# Nanobody replacements against a nuclear transport factor 2 domain protein

The target is a nuclear transport factor 2 domain-containing protein from Cyanobacteriota, possibly one domain of a longer chain. The nanobody's site spans helix, strand and loop residues, forming a hydrophobic patch with several glutamates alongside.

Target sequence: MIKSSQKTSPIHLTEPIIKQYFETLNQANFSETAKLFTINGILKPPFEPPIEGQEAIASYLQQEAREMILLPLEEALETMEIGHTLAEIKGKVTTALFTVNVAWIFILNYQKEIVSVEVKLLASLEELVNLKR

Starting nanobody: QVQLVESGGGVVQPGRSLRLSCAASGFTFGIFWMGWYRQAPGKQRELVASIIITLGITNYADSVKGRFTISRDNSKNTMYLQMNSLKPEDTAVYYCATKPARHMFSSKGLHWGQGTQVTVSS

The predicted pose of the binder on its target:
């Protein structure tokens, strides 16, 4: 019996809003992705300055995220004071040209809305992500 | 503003080697991905080798594995394709293509060089 425990399918994600983030992005439903953020929520892509606000996030995703497939493979959660949640999701992004390892670092507020998502490129899934910076 | 300059093509006998170069300039935040494509007469353009510049990760078409090597000089935004053990079926126009870092996940098209002819024949 061969157990398929290796990272070839999406994991079950603990927080429904994070699951919705990946689902709406993979469906190219970018206005719904943007609505998951707080009104002043922040998306930080790997090579660009932070993008603030739902309208700016939707516009950015429509221009820059149309041809990617996101595969979340690892989840680490930390409950912060006042009920905020830090979630580190590691996985892969695939385009027609390449596949890269990525970390998505979410901050959720106590109402389970996305305050921020930072997207970092990883050399491997084992790479440590510096969360204090 | 954006330029890709290819060089190193030519006519060689089977079993010989050539080295292609692609120099890139004018990209904001640099280049994320570069690839070598080739197109033989009557055939579709195909990717033969690629490199993720920022991570150094390479990929090769099965038809060239073990014979071709892609490498880079990040300080000059230059990519190289070393082509060893050349075969007549490697005859094609070879194109350099890039994906800028700021558009790494976008559907925007690649930036292309002008192409350089490689001919493997007696």
């Amino acid at each position: 019996m061969i157990k398929s425990s290796q990272k070839t399918s999406p994991i079950h994600l603990t927080e429904p809003i994070i699951k919705q983030y990946f689902e709406t992005l993979n469906q190219a439903n970018f206005s719904e992705t943007a609505k998951l953020f707080t009104i002043n929520g922040i998306l930080k892509p790997p090579f660009e300055p932070p993008i603030e606000g739902q309208e700016a996030i939707a516009s950015y995703l429509q221009q820059e995220a149309r041809e990617m497939i996101l595969l979340p493979l690892e989840e680490a959660l930390e409950t912060m004071e006042i009920g905020h949640t830090l979630a580190e999701i590691k996985g892969k992004v695939t385009t027609a040209l390449f596949t890269v390892n990525v970390a998505w670092i979410f901050i959720l507020n106590y109402q389970k809305e996305i305050v921020s998502v930072e997207v970092k490129l990883l050399a491997s899934l084992e790479e440590l992500v510096n969360l204090k910076r | 503003q954006v330029q890709l300059v290819e060089s190193g093509g030519g006519v060689v006998q089977p079993g010989r080697s050539l080295r292609l170069s692609c120099a890139a300039s004018g990209f904001t935040f640099g280049i994320f991905w570069m690839g070598w494509y080739r197109q033989a007469p009557g055939k579709q353009r195909e990717l033969v080798a690629s490199i993720i510049i920022t991570l150094g990760i390479t990929n090769y078409a099965d038809s060239v594995k073990g014979r071709f090597t892609i490498s880079r000089d990040n300080s000059k935004n230059t990519m190289y394709l070393q082509m060893n053990s050349l075969k007549p079926e490697d005859t094609a126009v070879y194109y350099c293509a890039t994906k800028p870092a700021r558009h790494m996940f976008s559907s925007k098209g690649l930036h292309w060089g002008q192409g350089t002819q490689v001919t493997v024949s007696s």

All structures and binding effects here are predicted by computation, not measured in a laboratory. Numbering is sequential along each chain, without an antibody scheme. Each mutant is built on and compared with the reference, the best design so far. Replacements are always in the nanobody's binding loops, or CDRs.

## Thr54→Asp

What does an acidic side chain do at this CDR2 position?

Result: The modelled interaction gets stronger, and Asp54 is kept. Thr54 grazes target Phe47 and Leu121, whereas Asp54 has no lasting contact. The nanobody shifts: its Ile31 meets target Phe47 and its Tyr37 engages target Leu97, while its Phe32 loses contacts. The gain may come from this rearrangement.

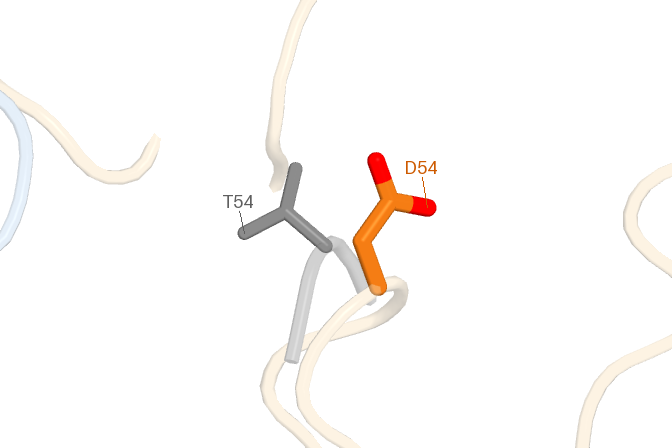
Thr54→Asp, with the old binder laid onto the new pose: the old side chain is gray, the new one orange, and target residues, blue in other close-ups, are too distant to draw. These views use one predicted model apiece and draw its polar contacts as dashes; the text goes by what most predictions agree on, which may be fewer bonds.

## Gly109→Tyr

How does an aromatic ring fare in place of this CDR3 glycine?

Result: The mutant scores below the reference and is set aside. Glycine has no stable contact, and tyrosine only brushes target Gln63 and Glu64. The pose moves and the new contacts of nanobody Ile31 and Tyr37 disappear, perhaps outweighing the packing gained elsewhere.

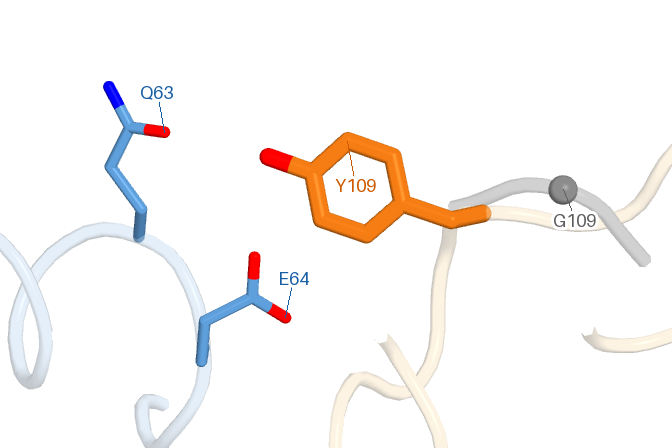
Gly109→Tyr beside target Gln63 and Glu64.

## Arg102→Lys

Does it matter which basic residue occupies this CDR3 position?

Result: Predicted binding is about the same, and Arg102 stays. Both side chains rest against target Glu48, suggesting that either positive group suits this acidic neighbor.

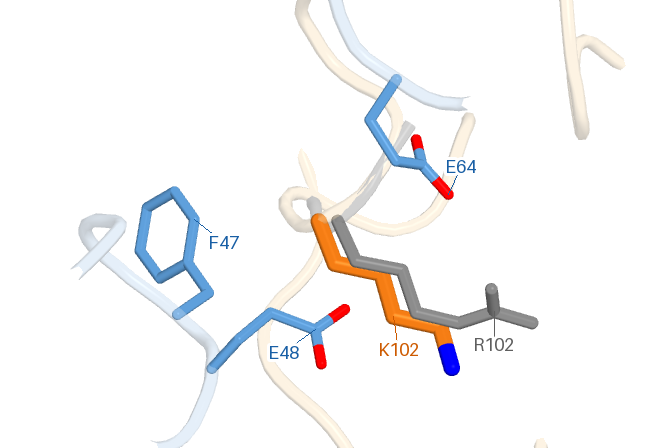
Arg102→Lys with target Phe47, Glu48 and Glu64.

## Met104→Pro

What follows when a flexible CDR3 methionine becomes proline?

Result: The replacement is computed to be very unfavorable. Met104 lies against target Phe47, Phe98 and Leu121, but proline keeps only Phe47, and the pose shifts. Its short ring probably cannot span the patch.

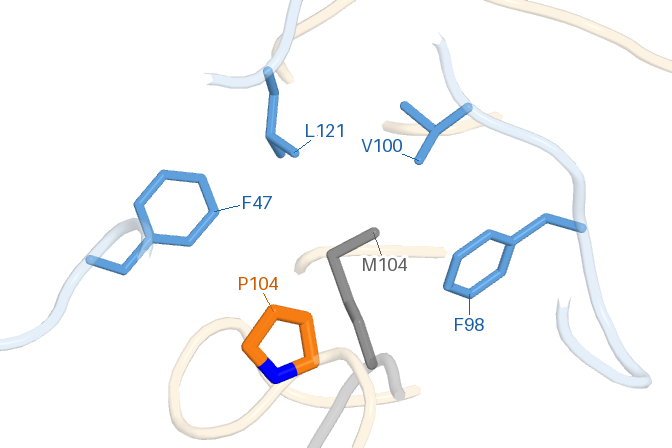
Met104→Pro with target Phe47, Phe98, Val100 and Leu121.

## Lys99→Leu

What is the effect of trading a charge for a hydrocarbon at the start of CDR3?

Result: This is expected to enhance affinity, and Leu99 joins Asp54 in the reference. Lysine lightly touches target Leu97, and leucine skims both Leu97 and Phe98. The pose shifts, restoring nanobody Phe32 to target Phe47, Phe98 and Leu121 at the expense of the nanobody's Ile31 and Tyr37 contacts. An uncharged, oily side chain plausibly suits this nonpolar surface better.

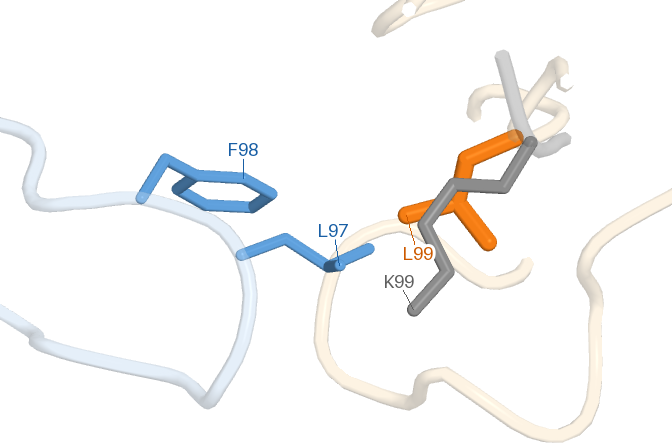
Lys99→Leu beside target Leu97 and Phe98.

## Phe105→Tyr

What does adding a hydroxyl to this CDR3 ring do?

Result: The modelled interaction gets much weaker. Phe105 nestles among target Pro46, Met68, Val93 and Thr95, while tyrosine retains only Met68 and Val93. The hydroxyl may be costly to bury in this largely nonpolar pocket.

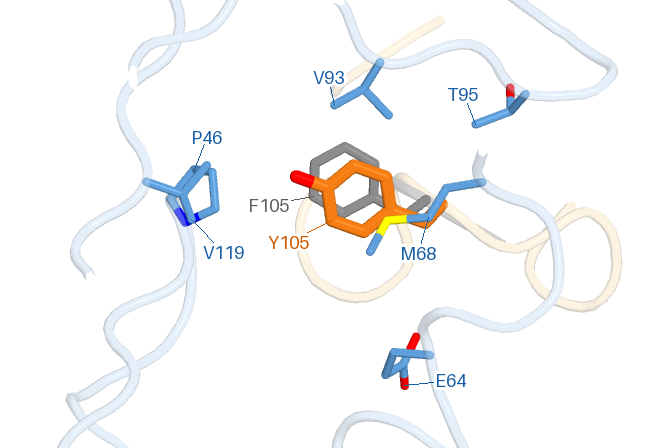
Phe105→Tyr among target Pro46, Met68, Val93 and Thr95.

## Leu110→Asp

How does aspartate compare with leucine late in CDR3?

Result: By the model, the mutant is far less likely to bind. Leu110 presses against target Leu97, whereas aspartate finds no steady partner. Nanobody Ser107 also loses contacts with target Glu67 and Leu97. A carboxylate seems a poor substitute for leucine-to-leucine packing.

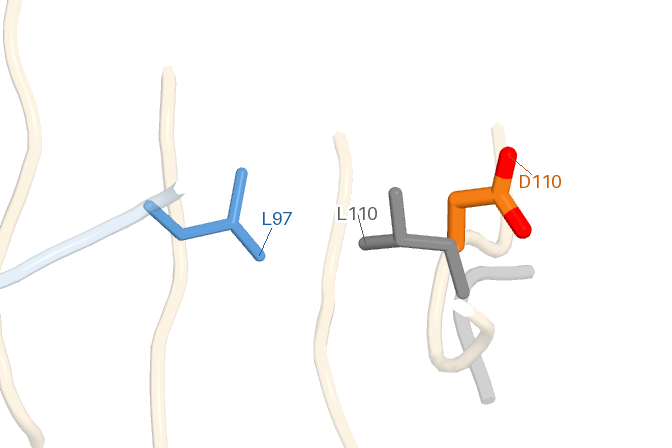
Leu110→Asp beside target Leu97.

## Met104→Pro alongside Leu99

How does this proline fare now that the reference carries Leu99?

Result: It again scores far below the reference. Methionine here contacts target Pro46, Phe47 and Leu121. The mutant cannot be placed reliably on the target, so its contacts cannot be interpreted.

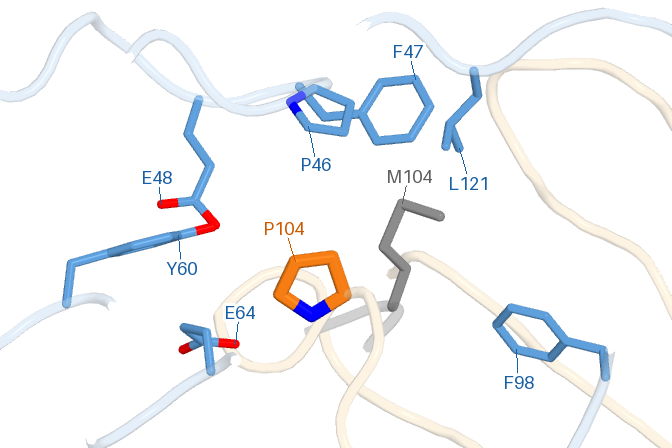
Met104→Pro with target residues including Pro46, Phe47, Phe98 and Leu121.

## Gly109→Tyr alongside Leu99

What does this tyrosine do now that the reference carries Leu99?

Result: The replacement is computed to be favorable and is kept. Where glycine offers no contact, tyrosine hydrogen-bonds to target Gln63 and lies against Glu64. Nanobody Lys108 also gains a hydrogen bond to the target's Gln63 backbone. Only residue 99 differs from the earlier Tyr109 mutant, so Leu99 probably sets a pose in which the ring can engage the helix.

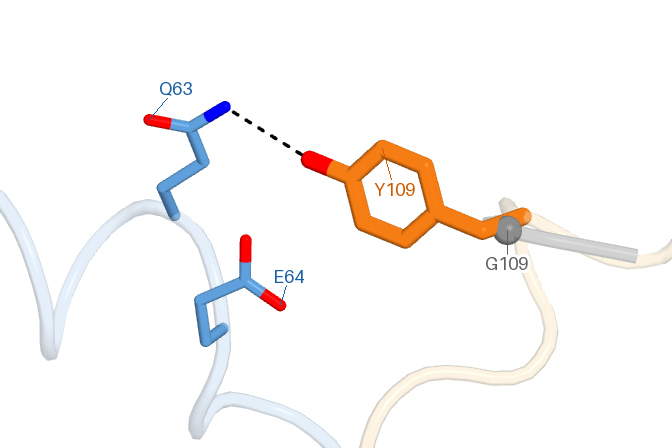
Gly109→Tyr next to target Gln63 and Glu64.

## Leu99→Asn

What happens with a polar residue of similar size at position 99?

Result: This is expected to reduce affinity sharply. Asparagine keeps the light contact with target Leu97 but loses that with Phe98. So small a contact change hardly explains the drop, though leucine's advantage over both lysine and asparagine suggests that nonpolar character matters.

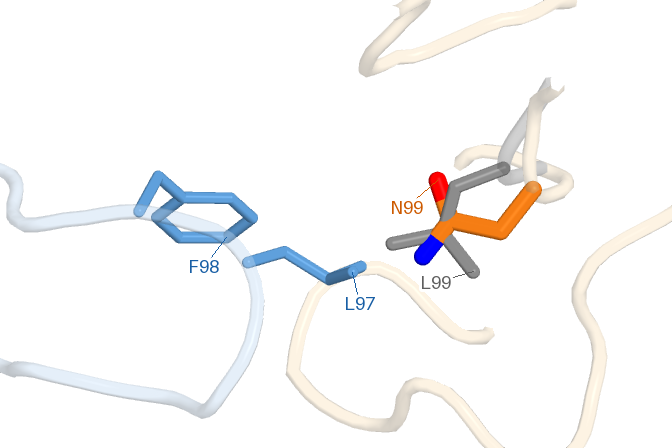
Leu99→Asn beside target Leu97 and Phe98.

## Ser106→Pro

How does the middle of CDR3 respond to proline?

Result: The modelled interaction becomes far weaker. Serine sits against target Glu64, while proline meets Thr95 and Leu97 instead. Nanobody Lys108 and Tyr109 lose their hydrogen bonds to target Gln63, so proline's restricted backbone may be reshaping the loop.

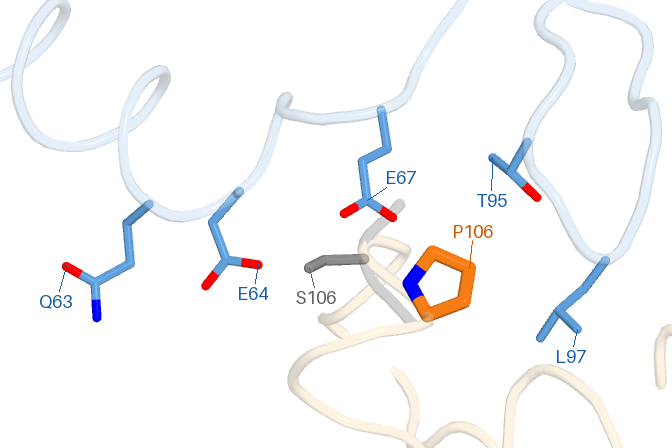
Ser106→Pro with target Gln63, Glu64, Thr95 and Leu97.

## Trp33→Leu

What does a smaller hydrophobic residue do here in CDR1?

Result: The mutant scores below the reference. Tryptophan covers target Leu97 and Phe98, but leucine reaches only Phe98. The broad indole ring appears useful for bridging the pair.

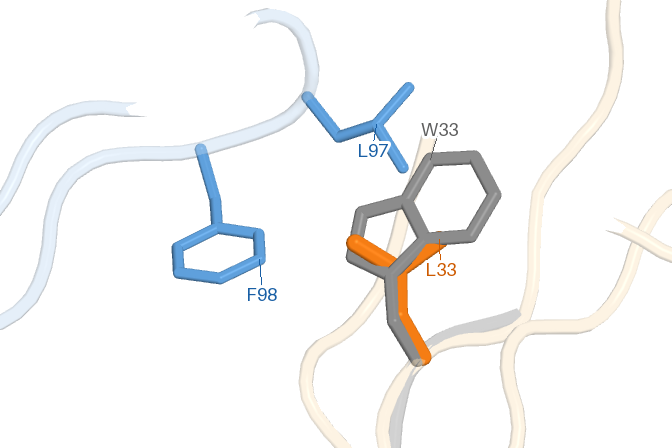
Trp33→Leu beside target Leu97 and Phe98.

## Met104→Tyr

How does an aromatic side chain compare with methionine here?

Result: It is computed to be highly unfavorable. Tyrosine keeps methionine's contacts with target Pro46 and Phe47 but loses Phe98 and Leu121. The salt bridge from nanobody Arg102 to target Glu48 also goes. Together with proline, this suggests that the site prefers a long, pliable chain.

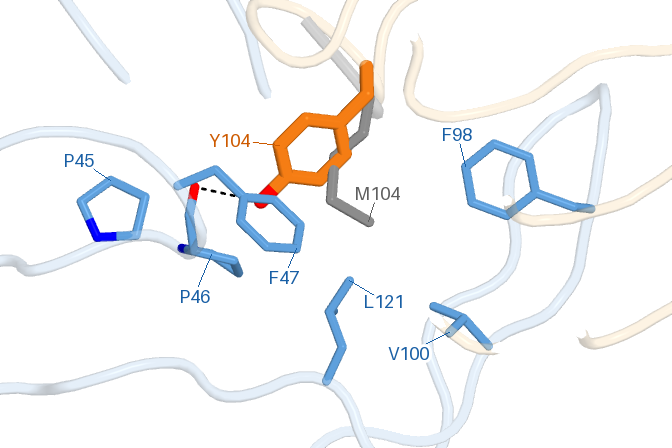
Met104→Tyr among target Pro46, Phe47, Phe98 and Leu121.

## Asp54→Leu

What if the CDR2 aspartate becomes hydrophobic?

Result: Expected affinity is essentially unchanged, and Asp54 stays. Leucine rests on target Phe47, which aspartate only grazes. This gain may be offset by the loss of polar links from nanobody Arg102 and Tyr109 to target Glu48 and Gln63. A negative charge at position 54 seems dispensable.

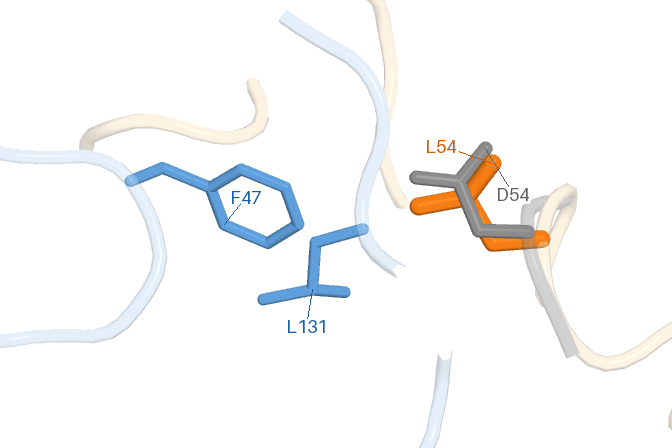
Asp54→Leu with target Phe47 and Leu131.

## Ser107→Trp

What comes of putting a bulky ring in place of this CDR3 serine?

Result: The model makes binding much less likely. Ser107 touches target Leu97 and hydrogen-bonds to Glu67 through both backbone and side chain. Tryptophan lies against target Glu67, Ala96 and Leu97 without those bonds, and the added surface apparently fails to compensate.

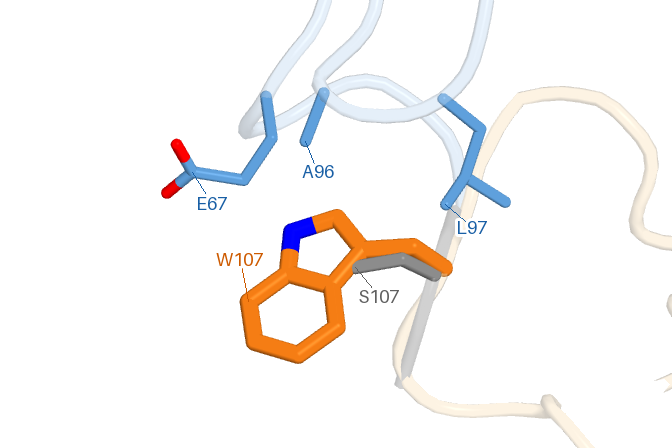
Ser107→Trp with target Glu67, Ala96 and Leu97.

## Lys108→Glu

What does reversing this CDR3 charge do?

Result: The mutant scores about level with the reference, so Lys108 remains. Lysine's hydrogen bond to the target's Gln63 backbone gives way to a salt bridge with target Arg66, seemingly an even trade.

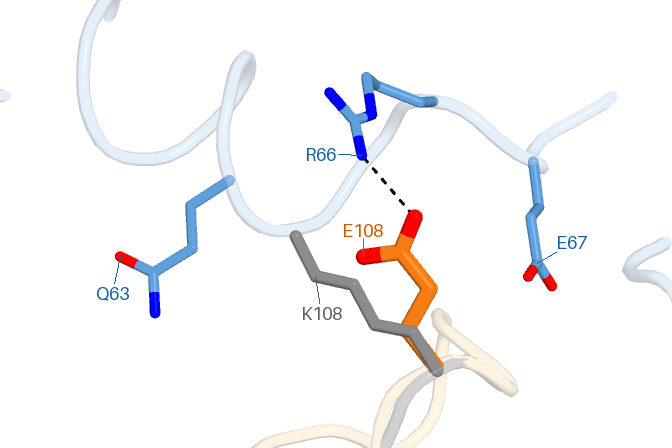
Lys108→Glu with target Gln63, Arg66 and Glu67.

## Leu110→Gly

What happens when position 110 has no side chain?

Result: This is expected to reduce affinity greatly. The contact with target Leu97 vanishes, as it does with aspartate. Since glycine adds no charge, lost packing is the likely common cause.

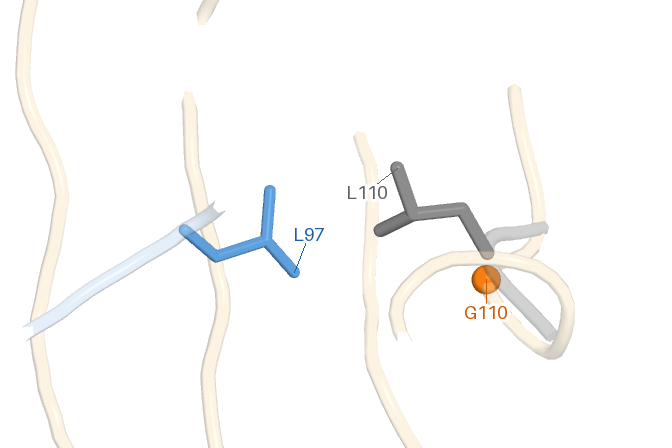
Leu110→Gly beside target Leu97.

## The overall design and the target's preferences

The best design of the series carries Thr54→Asp, Lys99→Leu and Gly109→Tyr. It scores far above the starting nanobody, and its interface is predicted with confidence.

Final nanobody: QVQLVESGGGVVQPGRSLRLSCAASGFTFGIFWMGWYRQAPGKQRELVASIIIDLGITNYADSVKGRFTISRDNSKNTMYLQMNSLKPEDTAVYYCATLPARHMFSSKYLHWGQGTQVTVSS

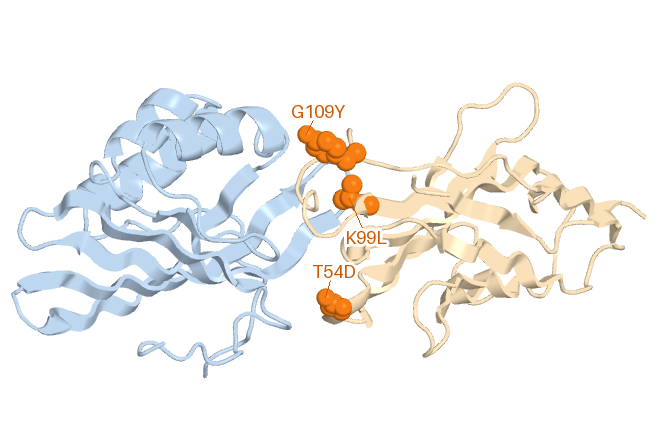
The final complex, with the target pale blue, the nanobody pale orange and side chains that differ from the start as orange spheres.

The predictions favor close-fitting hydrophobic cover. The nanobody's flexible Met104 spans target Pro46, Phe47, Phe98 and Leu121, and its Phe105 sits against target Pro46, Met68 and Val93. Around target Leu97 and Phe98, they favor the nanobody's broad Trp33 and nonpolar Leu99 and Leu110. Nanobody Phe32 and Ile52 add packing, though neither is varied here.

Polar contacts complete the modelled interface: the nanobody's small Ser106 and Ser107 meet target Glu64 and Glu67, and its Tyr109 bonds to target Gln63 when Leu99 is present. There is more latitude at nanobody positions 54, 102 and 108, which accept leucine, lysine and glutamate respectively.

In the nanobody, the predictions argue against proline at 104 or 106, tyrosine at 104 or 105, tryptophan at 107, polar residues at 99, and giving up Trp33 or Leu110.